# A nanobody against NADP-reducing hydrogenase subunit B

Our target was subunit B of the NADP-reducing hydrogenase from Bacillota.

Target sequence: MRTLEDLNKLRDKLQAEISIRERKQEITVNVSMGTCGIAAGARETMKTLIEEISSKNIKDIALTQTGCLGACQQEPLVQIQKGGEKVTYINVDQEKARQIVNRHLLEGKVIEQWTKPEE

Starting nanobody, numbered sequentially along the chain: QVQLVETGGGLVQAGGSLRLSCAASGSTSSIAAMGWFRQAPGKEREFVATIVISNGLKYYADSVKGRFTISRDNGKNMVYLQMHSLKPEDTAIYYCAADDSTTSIEEDDFDYWGQGTQVTVSS

This is the structural model for those sequences.
Amino acid sequence: MRTLEDLNKLRDKLQAEISIRERKQEITVNVSMGTCGIAAGARETMKTLIEEISSKNIKDIALTQTGCLGACQQEPLVQIQKGGEKVTYINVDQEKARQIVNRHLLEGKVIEQWTKPEE
Amino acid sequence: QVQLVETGGGLVQAGGSLRLSCAASGSTSSIAAMGWFRQAPGKEREFVATIVISNGLKYYADSVKGRFTISRDNGKNMVYLQMHSLKPEDTAIYYCAADDSTTSIEEDDFDYWGQGTQVTVSS
């Protein structure tokens, strides 16, 4: 019987489960970085998000990029997801990006007037 | 004046896991961002993940989100890339990169590069 081997397997499994829980608490911020998004300034939007999140020392944020989301007139899109809830902002320039960080990420308040219309 | 050394590459079967490590040495006090890039044979080097050293803000390529995790140990000037659910298309030379700007997210933003470590994922 290899009891130590069994304990090591349990430890590895528990560490993986902790990592999954930590990611579920993490807020994901996604920026559309396809051809339309980049032409509309998505790189500047992403860099502004990074700068503002870092200067405010906001924790538990992960940034990602996606390709084109098919809505060129609404790009750059910024999607904020925590758990199963997702908010999508449209036409996010650098100033909107700063406000999204300060209002949504810091204060938890959705800026409804900038959200993507349903359907 | 900054030296980056990658370790942890190797051969692994699809679905497997690897952990890459990057040790920074030299004049490291100004480093604000570190990250990982990769280059598959015949392709351009592509972004994988970065982390802001001061606060741990992470940035991922869409292709690795949910499978890879970047992390840091600032006390040891180490950055890690934990890779899970590896696919044959993850096969590449993985490079550690560092820069003194927190907004460094593209290949051209990074001034310091390691020599790379090979990751091969067999089907």
């Amino acid at each position: 019987m290899r009891t130590l081997e069994d304990l090591n397997k349990l430890r590895d499994k528990l560490q993986a489960e902790i990592s999954i829980r930590e990611r579920k608490q993490e807020i994901t911020v996604n920026v559309s970085m396809g051809t339309c998004g980049i032409a509309a300034g998505a790189r500047e939007t992403m860099k502004t998000l990074i700068e503002e999140i870092s200067s405010k020392n906001i924790k538990d944020i992960a940034l990602t990029q996606t390709g084109c989301l098919g809505a060129c007139q609404q790009e750059p899109l910024v999607q904020i997801q925590k758990g199963g809830e997702k908010v999508t902002y449209i036409n996010v320039d650098q100033e909107k990006a700063r406000q999204i960080v300060n209002r949504h990420l810091l204060e938890g308040k959705v800026i409804e007037q900038w959200t993507k219309p349903e359907e | 004046q900054v030296q980056l050394v990658e370790t942890g590459g190797g051969l692994v079967q699809a679905g497997g896991s690897l952990r890459l490590s990057c040790a920074a040495s030299g004049s490291t006090s100004s480093i604000a961002a570190m990250g990982w890039f990769r280059q598959a044979p015949g392709k351009e080097r592509e972004f994988v993940a970065t982390i802001v050293i001061s606060n741990g803000l992470k940035y991922y390529a869409d292709s690795v989100k949910g499978r890879f995790t970047i992390s840091r140990d600032n006390g040891k000037n180490m950055v890690y890339l934990q890779m899970h659910s590896l696919k044959p298309e993850d096969t590449a030379i993985y490079y550690c990169a560092a820069d003194d700007s927190t907004t460094s997210i593209e290949e051209d933003d990074f001034d310091y590069w390691g020599q790379g470590t090979q990751v091969t994922v067999s089907s």

Every structure and every verdict on binding here came from computation, and none from experiment.

## CDR2 and its neighbors

The first mutant made two swaps in the binder, L to I at position 57 and T to S at position 103. It was predicted to bind less tightly than the starting design, our baseline. Binder L57, in CDR2, had nestled among target I50, I53, I61 and L63, a hydrophobic patch between a helix and a strand. Binder T103, in CDR3, had rested on target K47 and E51. The mutant could not be placed reliably, so either isoleucine's earlier branch or serine's missing methyl might have spoiled the fit.

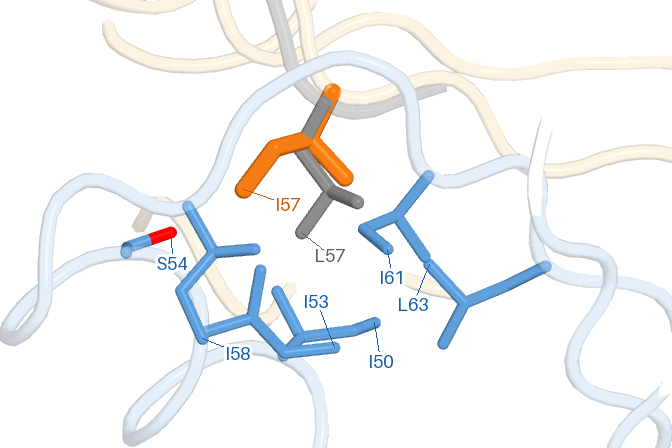
L to I at position 57 near target I50, I53, I61 and L63, with the old side chain gray, the new one orange and target residues blue. These views use one predicted model apiece and draw its polar contacts as dashes; the text counts only contacts that most of the models share.

Again from the starting design came L to M at position 57 and Y to W at position 59. These were expected to weaken the complex. Binder Y59, also in CDR2, had lain against target M46, L63, T64 and Q65, hydrogen bonding to Q65. No dependable arrangement emerged for the mutant. Tryptophan may have been too bulky, or flexible methionine a poorer match for leucine's patch. Neither swap was kept.

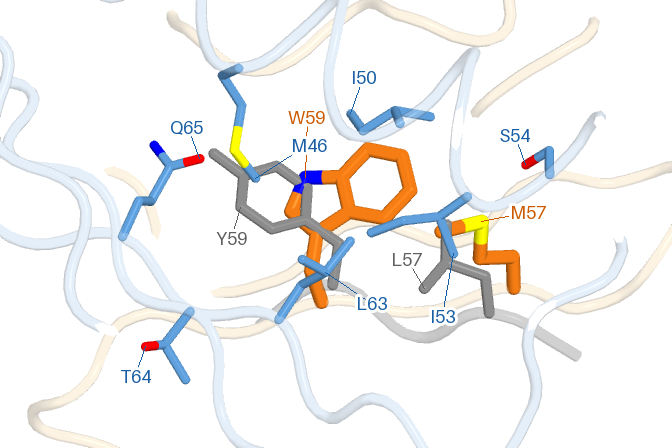
L to M at position 57 and Y to W at position 59, near target M46, I50, L63 and Q65.

Next came Y to I at position 59 and, in CDR3, E to K at position 106. Swapping these in was predicted to make a stronger binder. Binder I59 gave up tyrosine's hydrogen bond and settled on target I50 and L63. Elsewhere, binder framework F47 came to rest on target Q65, binder D62 formed a backbone hydrogen bond with that same residue, and binder T103 reached target I50.

There were costs. Binder K106 put a positive charge beside target R43, where glutamate had made a salt bridge, and target K47 lost both its salt bridge to binder D109 and its contact with binder I105. Perhaps the smaller residue at 59 let the backbones draw together and outweighed those losses, but the swaps were not tested apart. Both entered the new baseline.

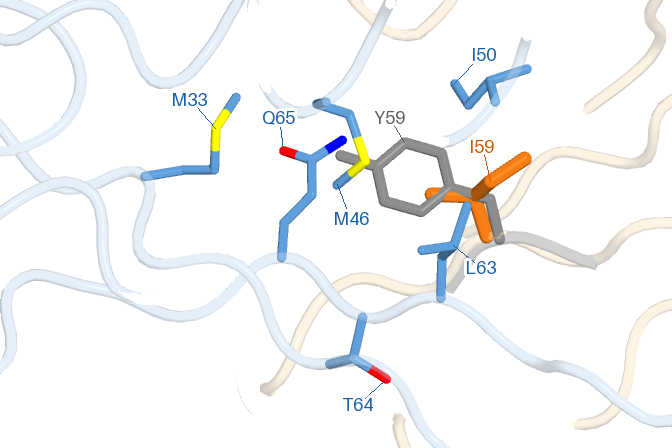
Y to I at position 59, among target M46, I50, L63 and Q65.

On that baseline came S to R at position 54, in CDR2. Carrying it, the modelled complex appeared less stable. The serine had had no steady partner, and arginine only grazed target N57. Meanwhile, neighboring binder N55 lost its hydrogen bond and packing with the target's own S54. The long side chain seemed to have disturbed a useful neighbor for little return, and serine stayed.

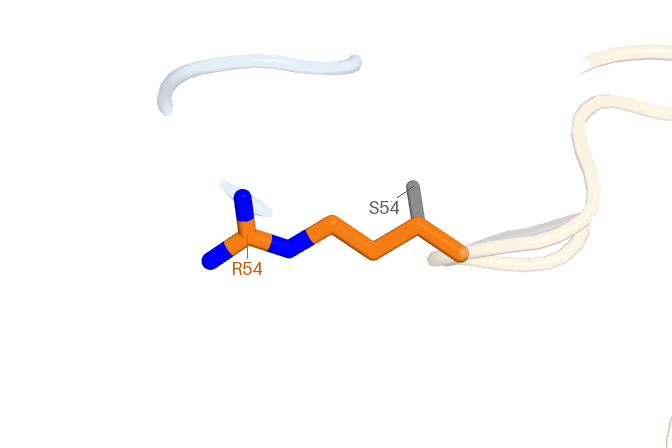
S to R at binder position 54, with the old binder overlaid on the new pose and no target residue close enough to draw.

Another mutant combined L to F at position 57 with T to Y at position 102. Per the model, this probably impaired recognition of the target severely. Binder L57 had fitted its four aliphatic partners, while T102, in CDR3, had only brushed target I50. With no trustworthy pose, we could only suspect that one or both rigid rings lacked room. The baseline stood.

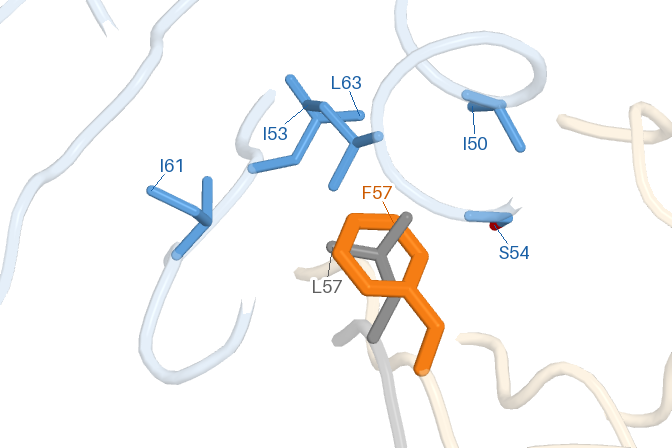
L to F at position 57, facing target I50, I53, I61 and L63.

Then L to I at position 57 was paired with K to L at position 58. The model returned greatly impaired binding, and the pair was dropped. Binder K58 had made a backbone hydrogen bond to target L63, right beside the patch that held binder L57. The mutant found no convincing placement. Leucine could in principle have made the same backbone bond, so suspicion leaned toward the reshaped side chain at 57, without proof.

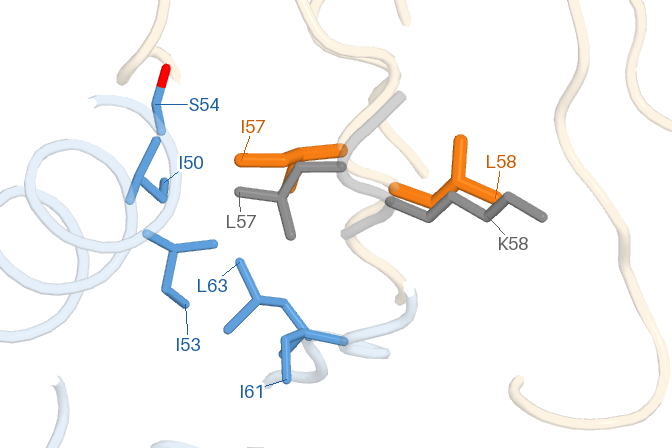
L to I at position 57 and K to L at position 58, near target I50, I53, I61 and L63.

The next mutant carried N to R at position 55 and L to F at position 57. It was predicted to bind far less tightly than the baseline. Binder N55 had touched and hydrogen bonded to target S54, at the edge of the patch occupied by binder L57. The new contacts could not be established. Arginine may have overshot a partner suited to a short amide, or phenylalanine may have crowded the patch. Both were left behind.

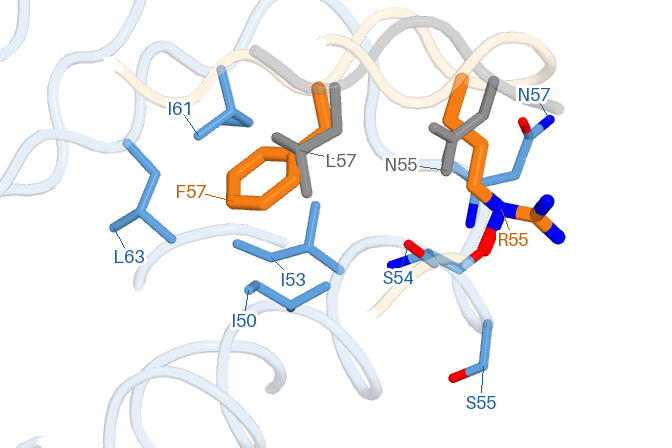
N to R at position 55 and L to F at position 57, near target I50, I53, S54 and N57.

## CDR3 and the target helix

In CDR3, K to R at position 106 came with D to R at position 109. These swaps were expected to weaken the complex sharply. Binder K106 had already sat against the positive target R43, while D109 had no steady contact in this baseline. No reliable pose was found, but repulsion was a plausible reading, with two arginines offered to a helix bearing R43 and K47. The baseline was unchanged.

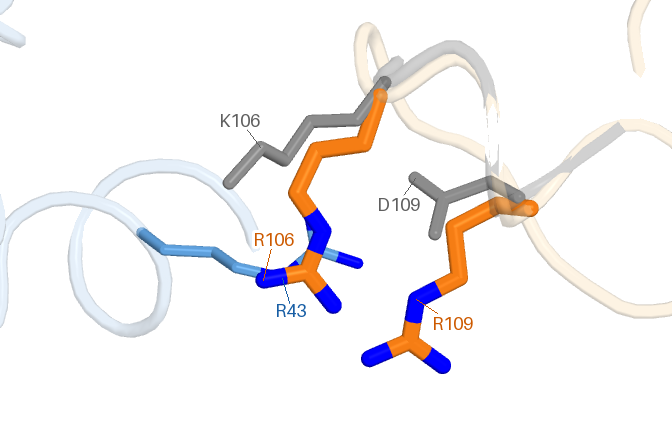
K to R at position 106 and D to R at position 109, overlaid on the earlier pose with target R43.

D to R at position 109 was also tried with L to F at position 57. The predicted result was a much weaker binder, with no clear seat on the target. The mutant had replaced the leucine in the hydrophobic patch and reversed a charge that, in the starting design, had paired with target K47. Either change could have been responsible, and neither went forward.

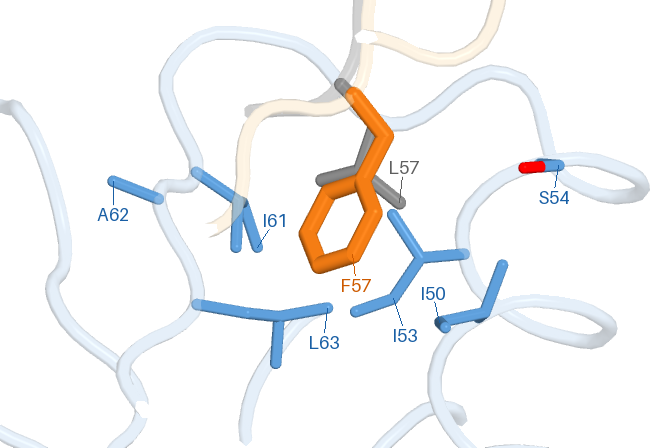
L to F at position 57, overlaid on the earlier pose beside target I50, I53, I61 and L63.

Then came a single swap, T to G at position 103. With it, the computed complex appeared far less stable than the baseline. Threonine had lain across target K47, I50 and E51, and the glycine mutant could not be positioned with confidence. Here the loss belonged to one position. Removing the side chain presumably cost that packing and may also have loosened the loop. Threonine stayed.

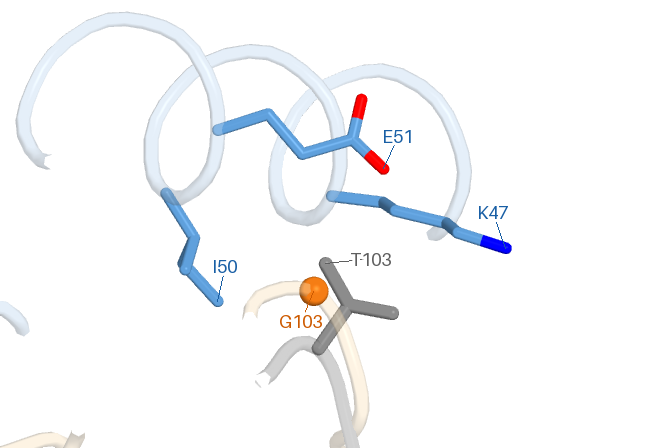
T to G at position 103, opposite target K47, I50 and E51.

The following mutant had T to V at position 102 and T to K at position 103. According to the model, recognition probably suffered greatly. Binder T102 had merely skimmed target I50, whereas T103 had sat snugly on the helix. No credible pose showed what replaced those contacts. A long, positive lysine near target K47 seemed the likelier problem, though valine could not be cleared. The pair was discarded.

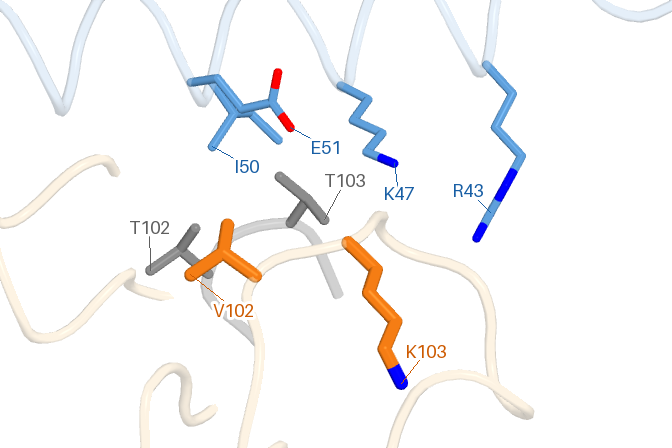
T to V at position 102 and T to K at position 103, overlaid on the earlier pose with target R43, K47, I50 and E51.

Next were T to V at position 103 and K to E at position 106. The model's answer was impaired binding. Binder E106 regained its salt bridge with target R43, but V103 touched only target I50, losing K47 and E51. Valine has nearly threonine's shape, so the hydroxyl may have mattered beside those charged residues. The restored salt bridge did not carry the pair, and the baseline held.

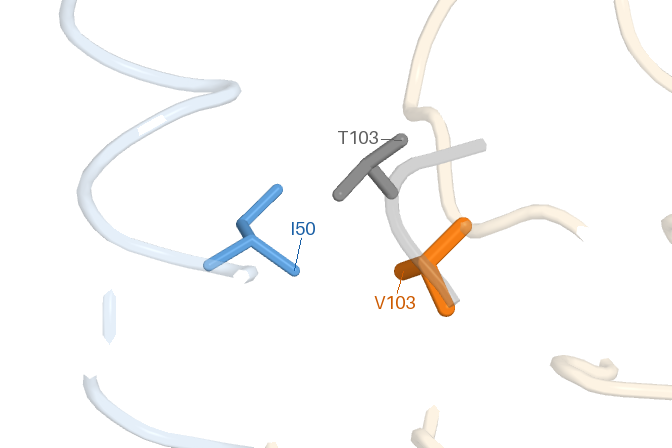
T to V at position 103 beside target I50, with the old binder overlaid on the new pose.

## The strand edge and the charged rim

Back in CDR2, a mutant carried only K to P at position 58. It was predicted to bind far more tightly than the baseline. Proline kept the backbone hydrogen bond to target L63 and added packing against target A62. Since proline has no amide hydrogen, that bond presumably used its carbonyl. Its ring may also have held the backbone in a shape suited to the target strand, something neither lysine nor leucine would enforce. This became the baseline.

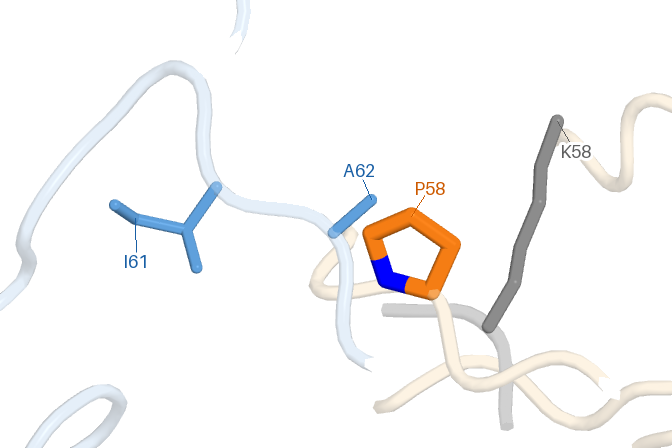
K to P at position 58, next to target I61 and A62.

Onto that design went V to T at position 52, in CDR2, and D to R at position 109. They were expected to weaken the complex greatly. Binder V52 had lightly touched target I50 and S54, and binder D109 had just reached target K47. Such faint contacts explained little, and the mutant's pose was uncertain. Still, every mutant with arginine at 109 had fared badly, consistent with repulsion, although that swap never came alone. Neither change was retained.

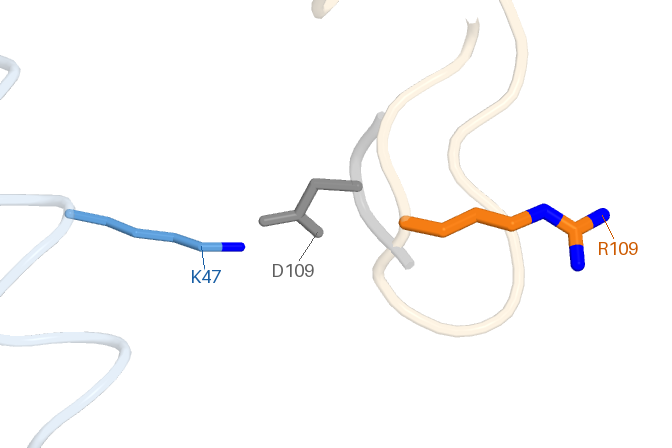
D to R at position 109, overlaid on the earlier pose with target K47.

Then came K to D at position 106 and D to E at position 109. Swapping these in gave a stronger predicted binder. Binder D106 kept lysine's contact with target R43 and added a salt bridge. Binder E109, one methylene longer than aspartate, turned a glancing contact with target K47 into another salt bridge, and binder I105 again leaned on K47. Matching two acids to two bases probably helped, though their shares could not be separated. Both were kept.

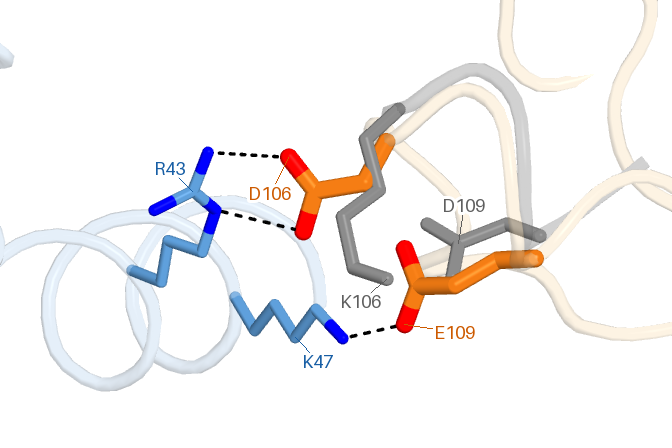
K to D at position 106 and D to E at position 109, with target R43 and K47.

## The whole interface

That mutant was the best overall, carrying P58, I59, D106 and E109. It was predicted to bind far better than the starting design, with a confidently modelled interface.

Final sequence: QVQLVETGGGLVQAGGSLRLSCAASGSTSSIAAMGWFRQAPGKEREFVATIVISNGLPIYADSVKGRFTISRDNGKNMVYLQMHSLKPEDTAIYYCAADDSTTSIDEDEFDYWGQGTQVTVSS

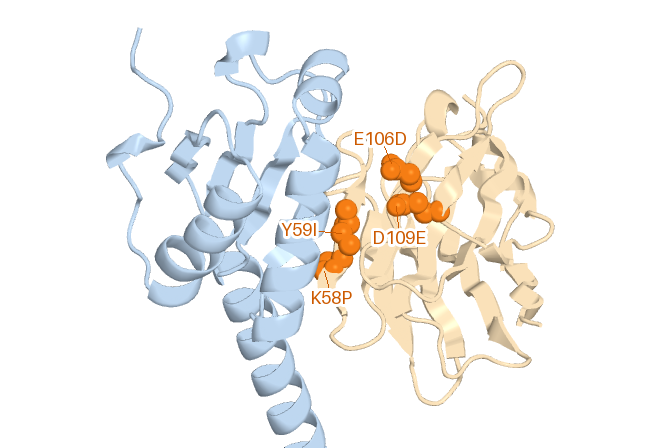
The final complex, with the target pale blue, the binder pale orange and side chains that differ from the start as orange spheres.

So what did this target want? At its hydrophobic patch, the predictions favored aliphatic side chains, with leucine at binder 57 and isoleucine at 59. Along its strand, they favored backbone hydrogen bonds from binder 58, 60 and 62 to target L63 and Q65, with proline at 58 the clearest single gain. Along its helix, they favored small polar residues, binder N55 and T103, together with hydrophobic I105 and, in the final setting, acids at 106 and 109 facing target R43 and K47.

They disfavored glycine at binder 103 and arginine at binder 54, each tested alone. On the evidence of paired swaps only, they also argued against replacing L57, against other substitutes for T103, and against tryptophan at 59 or arginine at 109.